The starting design is a nanobody against an anti-sigma factor antagonist from Actinomycetota.

Target sequence: MAIEFGIKDRSVGADTHVVSVSGEVDLFTAPTFKQRVMAPIAAGVEHVVVDLTEATFVDSSSLGVLIGAHRRLKSRGGRLVVACNNEAIVKTFRITGLDGVFRLVDSVEAALGEGAEAA

Starting binder sequence: QVQLQESGGGLVQAGSSLRLACAATGSDFDLDLLGWYRQAPGKQRGMVAIILGEDLEFYADSVKGRFTISRDNAKNTVYLQMNSLKPEDTATYYCHAMLKGPGSPRKQHDNYWGQGTQVTVSS

All structures and binding effects here come from computation, not from measurement. Numbering runs sequentially along each chain rather than following an antibody scheme.

The binder sits mostly against helices. In CDR1, Asp32 hydrogen-bonds to target Ser60, while Leu33 joins framework Tyr37 at target Thr96. CDR2 lays Ile50, Leu52, Leu56 and Phe58 over a largely nonpolar patch that includes target Leu63, Gly64, Ile67, Leu98 and Val101. CDR3 covers target Thr92 and Ile95 and reaches the loop bearing target Phe57.

Trial 1. What does His109Ser do in the binder's CDR3?

Prediction: The edit is computed to be unfavorable and is dropped. Histidine rests against target Phe57 and hydrogen-bonds to the backbone of target Val58. Serine makes no lasting contact, probably because it is too short to reach that loop.

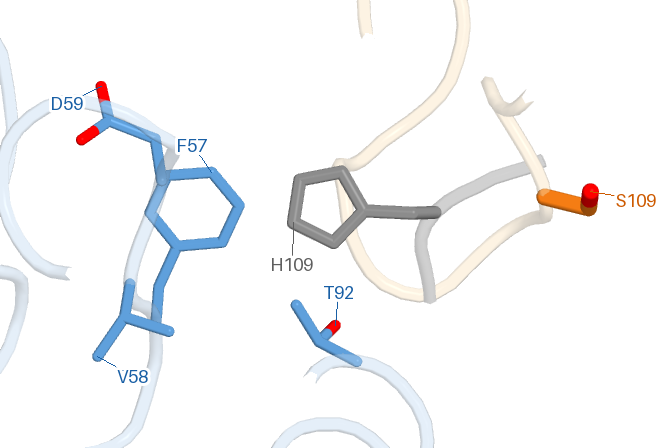
His109Ser near target Phe57, Val58, Asp59 and Thr92, with the old side chain gray, the new one orange and target residues blue. Throughout, dashed lines are the polar contacts of just the one model drawn; only those that persist from model to model count as bonds in the text.

Trial 2. How does Leu33Ile fare in CDR1?

Prediction: This edit is computed to be favorable, and it enters the running best. Leucine lies against target Thr96, whereas isoleucine meets both Thr96 and Ser60. Binder Tyr37 gains a hydrogen bond to the backbone of target Ile95, and the backbone of binder Gly53 gains one to target Ser60. The two side chains are equal in size, so branching nearer the backbone probably gives a better fit.

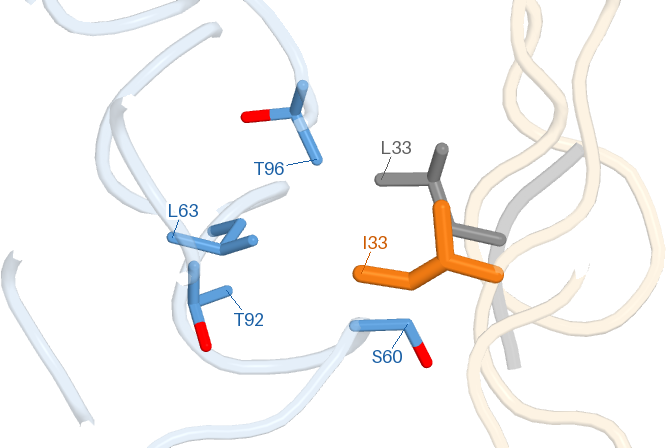
Leu33Ile with target Ser60, Leu63, Thr92 and Thr96.

Trial 3. What follows from Gly53Thr in CDR2 together with His96Phe in CDR3?

Prediction: The pair is computed to be unfavorable, and neither is kept. Threonine loses the backbone hydrogen bond that glycine makes to target Ser60, while phenylalanine leans on target Ile95 as histidine does. The lost bond may matter, but the two effects cannot be separated.

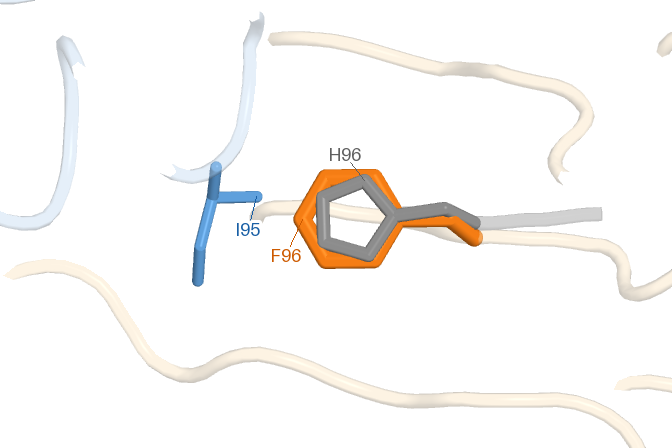
His96Phe beside target Ile95.

Trial 4. Does Leu56Val in CDR2 make a difference?

Prediction: It is computed to be about neutral, and leucine stays. Leucine sits against target Gly64, where the lack of a side chain exposes the helix surface, and the shorter valine only grazes it. Close packing here seems to contribute little in this design.

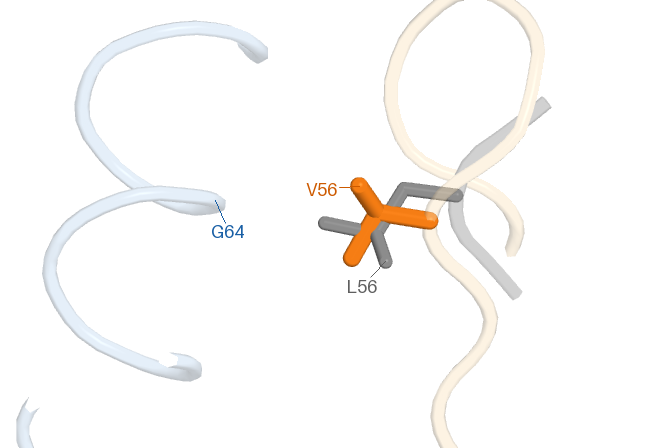
Leu56Val beside target Gly64.

Trial 5. What happens with Asp32Arg in CDR1?

Prediction: The change is computed to be strongly unfavorable and is discarded. Aspartate hydrogen-bonds to both the backbone and side chain of target Ser60, despite lying near the like-charged target Asp59. Arginine might seem a better match, yet it forms no salt bridge and keeps only the side-chain bond. Binder Ile33 also comes away from target Thr96, suggesting that the long side chain disturbs neighboring packing.

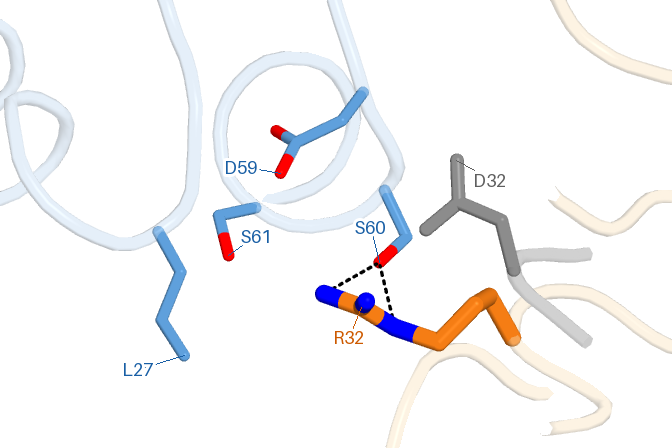
Asp32Arg with target Leu27, Asp59, Ser60 and Ser61.

Trial 6. What is the effect of Asn111Val in CDR3?

Prediction: Valine is computed to be unfavorable, so asparagine remains. Both touch target Ile95, and that contact does not explain the result. Elsewhere, binder Leu52 loses target Ile67 and binder Phe58 loses target Arg71, so the cost may be indirect.

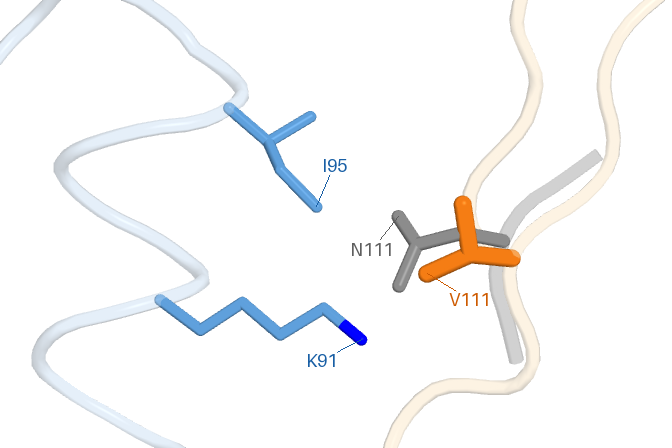
Asn111Val with target Lys91 and Ile95.

Trial 7. How does the design respond to Ile33Ser in CDR1?

Prediction: This substitution is computed to be strongly unfavorable, and isoleucine is retained. Isoleucine spans target Ser60 and Thr96, but serine holds neither, and binder Tyr37 and Met98 stop packing against target Ile95. A small polar group probably leaves a gap where the interface needs nonpolar bulk.

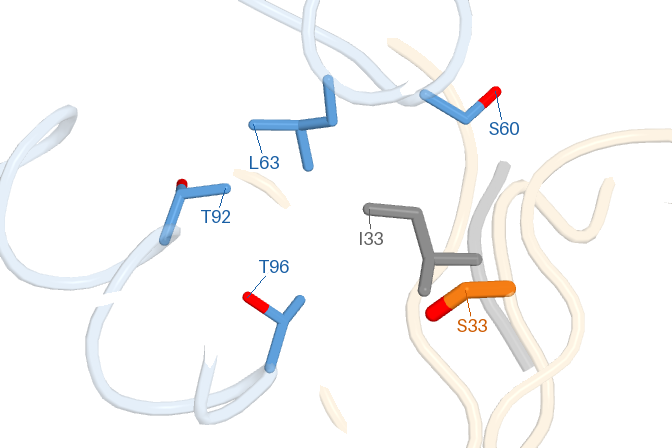
Ile33Ser with target Ser60, Leu63, Thr92 and Thr96.

Trial 8. What do Pro102Arg and Gln108Tyr do together in CDR3?

Prediction: They are computed to be favorable, and both join the running best. Neither proline nor arginine has a stable target partner. Glutamine skims target Phe57 and Ala88, and tyrosine skims only Phe57, so direct contacts do not explain the gain.

Nearby, binder His109 gains a hydrogen bond to the backbone of target Val58 and settles against target Asp59, while binder Lys100 gives up its salt bridge to that aspartate. The loop may be sitting differently, but neither edit can be credited alone.

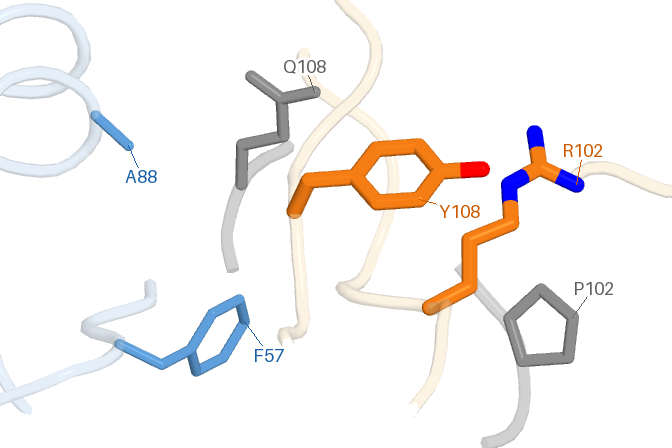
Gln108Tyr and Pro102Arg with target Phe57 and Ala88.

Trial 9. What comes of pairing Leu56Val in CDR2 with Met98Leu in CDR3?

Prediction: The combination is computed to be strongly unfavorable and is set aside. Valine loosens leucine's contact with target Gly64. In CDR3, methionine rests on target Thr92, whereas its replacement merely brushes target Thr92 and Thr96. Binder Lys107 also loses its salt bridge to target Glu24. Loosening both loops at once may compound the cost.

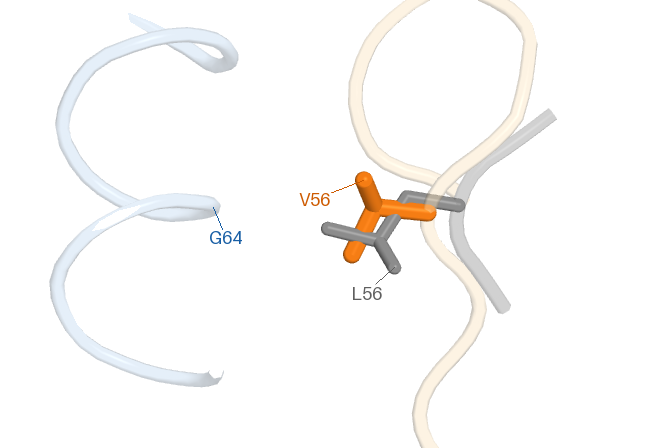
Leu56Val near target Gly64.

Trial 10. What does Met98Leu do alone?

Prediction: On its own it is computed to be unfavorable, though less so than the pair, and methionine stays. Leucine meets target Ile95 instead of Thr92. Binder Lys107 loses its salt bridges to target Glu24 and Asp26, although binder Lys100 and Arg106 form others. The flexible, unbranched methionine may seat CDR3 better.

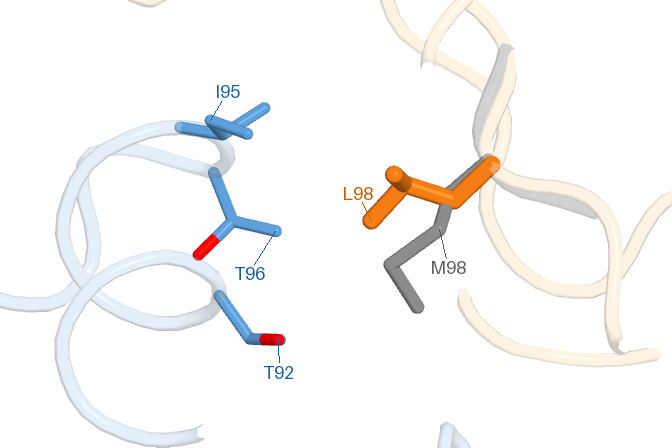
Met98Leu with target Thr92, Ile95 and Thr96.

Trial 11. How does Phe58Ala fare in CDR2?

Prediction: Alanine is computed to be unfavorable and is not adopted. The phenylalanine ring covers target Ile67, Arg71, Leu98 and Val101, while alanine's methyl group scarcely reaches Ile67 and Arg71. Uncovering this mostly hydrophobic patch is the likely cost.

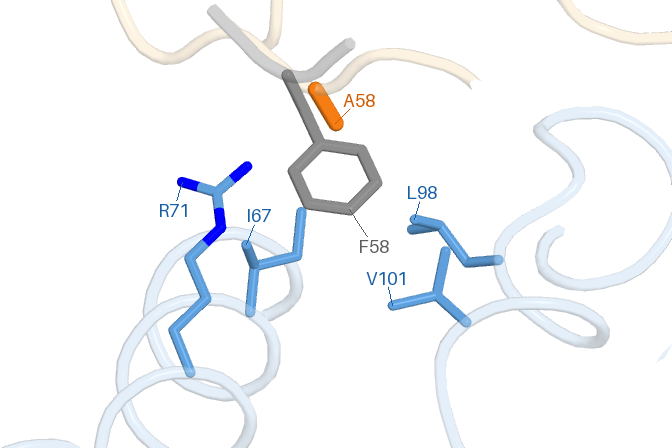
Phe58Ala with target Ile67, Arg71, Leu98 and Val101.

Trial 12. What happens with Tyr108Val in CDR3?

Prediction: Tyrosine stays, as the edit is computed to be unfavorable. Both side chains only graze target Phe57, which leaves the difference unexplained locally. Binder Tyr37 loses its hold on target Thr96, and binder Ile50 shifts from target Leu98 to Thr96, hinting at a wider change in fit.

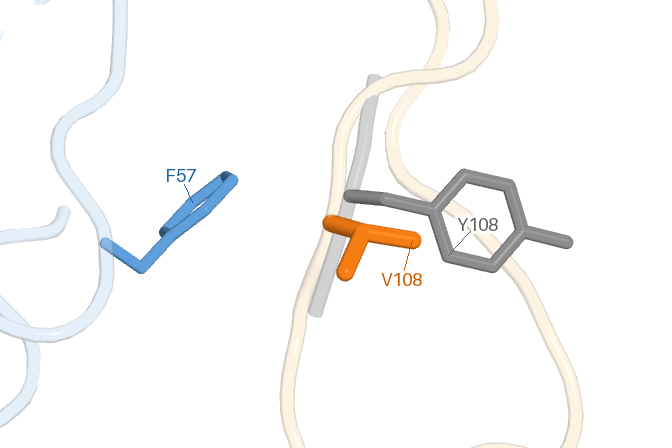
Tyr108Val beside target Phe57.

Trial 13. What is the effect of Gly53Ser in CDR2?

Prediction: It is computed to be unfavorable, and glycine is kept. In the running best, glycine lightly touches target Ser60. Serine adds a hydrogen bond there, but binder Tyr37 parts from target Thr96 and binder Phe58 from target Ile67. Taken with the threonine trial, this suggests that glycine's small size or backbone freedom matters more than a hydroxyl group.

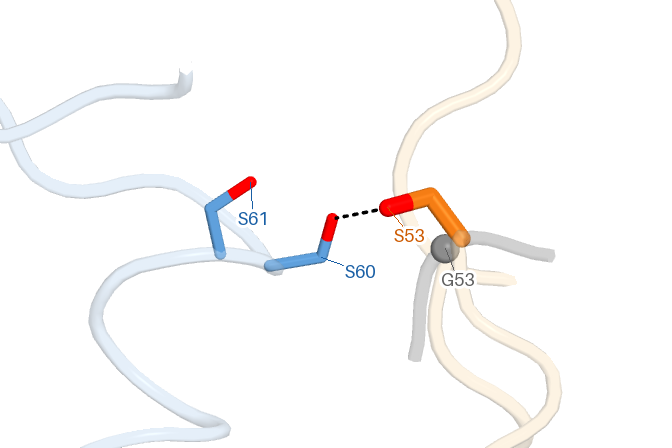
Gly53Ser with target Ser60 and Ser61.

Trial 14. How do Lys107Pro and Asn111Ser work together in CDR3?

Prediction: Together they are computed to be unfavorable, and both are dropped. Lysine lies along target Glu24 and Phe57 and forms salt bridges with target Glu24 and Asp26. Proline keeps the packing but has no charge to offer. Serine, meanwhile, retains only a trace of asparagine's contact with target Ile95. Either loss could contribute.

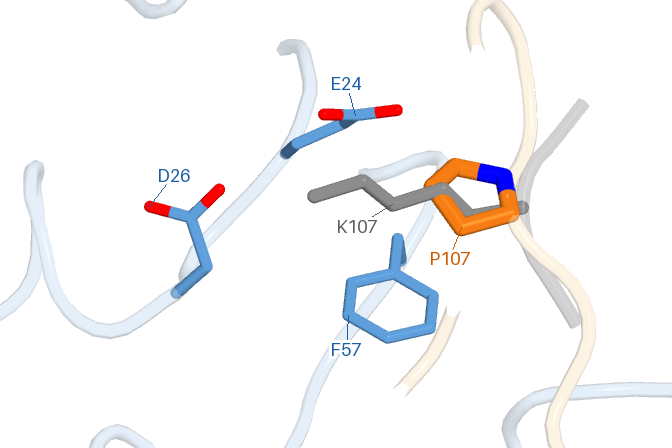
Lys107Pro with target Glu24, Asp26 and Phe57.

Trial 15. What follows from Phe58Val in CDR2 with Lys107Ile in CDR3?

Prediction: The pair is computed to be roughly neutral, leaving the running best unchanged. Of the ring's partners, valine keeps only target Ile67. Isoleucine forfeits lysine's salt bridges and just brushes target Thr56, Phe57 and Ala88. Neighbors may compensate, since binder Leu56 now reaches target Ile67 and binder Arg106 engages target Glu24.

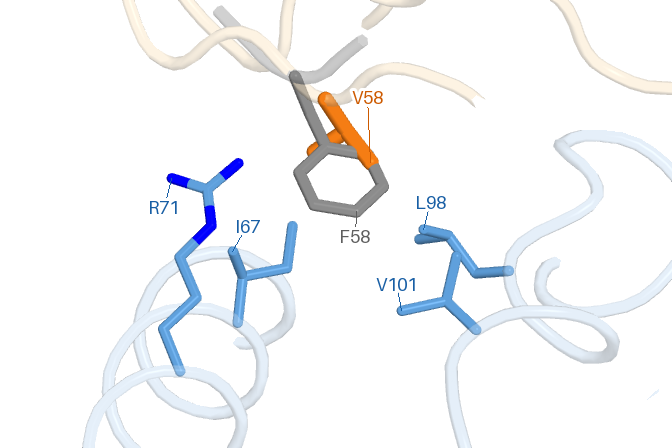
Phe58Val with target Ile67, Arg71, Leu98 and Val101.

Trial 16. What does Asn111Asp do in CDR3?

Prediction: Aspartate is computed to be unfavorable and is not carried forward. It trades asparagine's packing against target Ile95 for a salt bridge with target Lys91, while binder Lys107 loses its bridge to target Glu24. The new charge pair apparently does not repay these losses, perhaps because charged groups are costly to draw out of water.

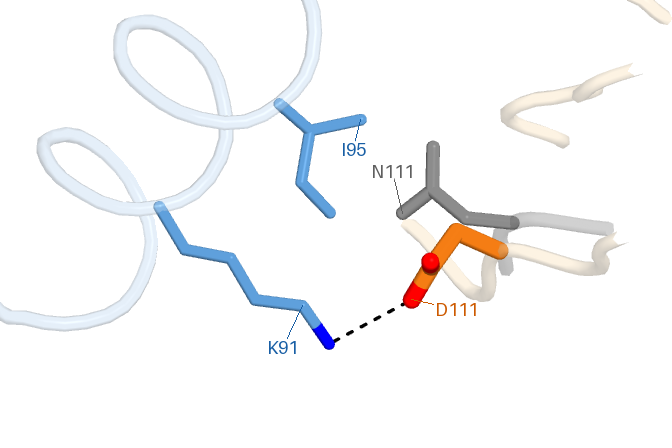
Asn111Asp with target Lys91 and Ile95.

Trial 17. How does the design respond to Leu31Ile in CDR1 with Leu56Val in CDR2?

Prediction: These edits are computed to be unfavorable, and neither is kept. Binder position 31 has no persistent target contact with either side chain, and valine lets go of target Gly64. Binder Tyr37 and His109 lose hydrogen bonds to the backbones of target Thr96 and Val58, respectively. Leu56Val alone is about neutral in an earlier design, but that does not establish Leu31Ile as the cause.

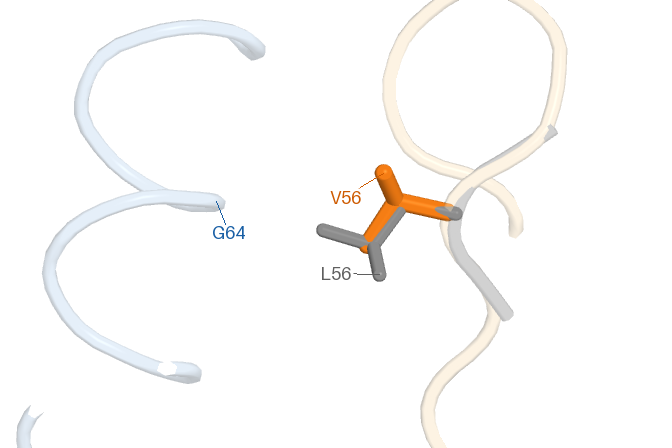
Leu56Val with target Gly64.

The overall best is the design from trial 8, carrying Leu33Ile, Pro102Arg and Gln108Tyr. It is computed to be far more favorable than the start, and its interface is predicted with confidence.

Final binder sequence: QVQLQESGGGLVQAGSSLRLACAATGSDFDLDILGWYRQAPGKQRGMVAIILGEDLEFYADSVKGRFTISRDNAKNTVYLQMNSLKPEDTATYYCHAMLKGRGSPRKYHDNYWGQGTQVTVSS

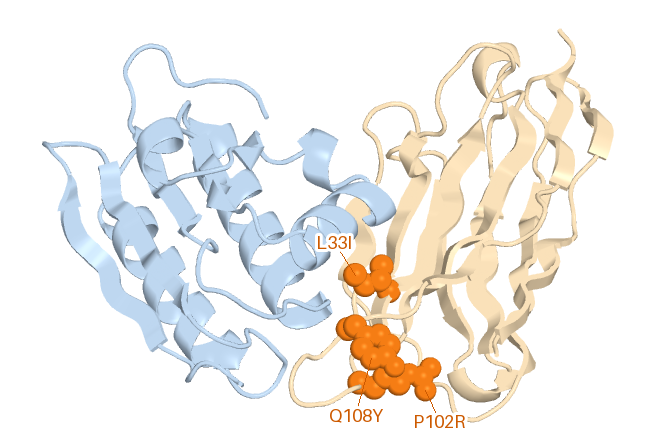
The whole final complex, with the target pale blue, the binder pale orange and side chains that differ from the start as orange spheres.

The predictions favor a binder that fits nonpolar side chains closely against the target's helices. Binder position 33 does best with isoleucine spanning target Ser60 and Thr96. Binder Ile50, Leu52, Leu56 and Phe58 cover the patch around target Ile67 and Leu98, binder Met98 rests on target Thr92, and binder His96 and Asn111 meet target Ile95.

Around this packing, they favor polar groups that reach the target's backbone: binder Asp32 at target Ser60, binder Tyr37 at target Ile95 and Thr96, and binder His109 at target Val58. In CDR3, Arg102 and Tyr108 are favored as a pair despite little direct contact. Binder Lys107 complements target Glu24 and Asp26, although replacing it and binder Phe58 together can be tolerated.

Above all, the predictions argue against arginine at binder position 32, serine at 33, and valine at 56 combined with leucine at 98. They also discourage alanine at binder position 58, valine at 108, serine at 109, and the tested replacements for binder Gly53, Met98 and Asn111. A new hydrogen bond or salt bridge is not in itself expected to improve binding when established packing is lost along the way.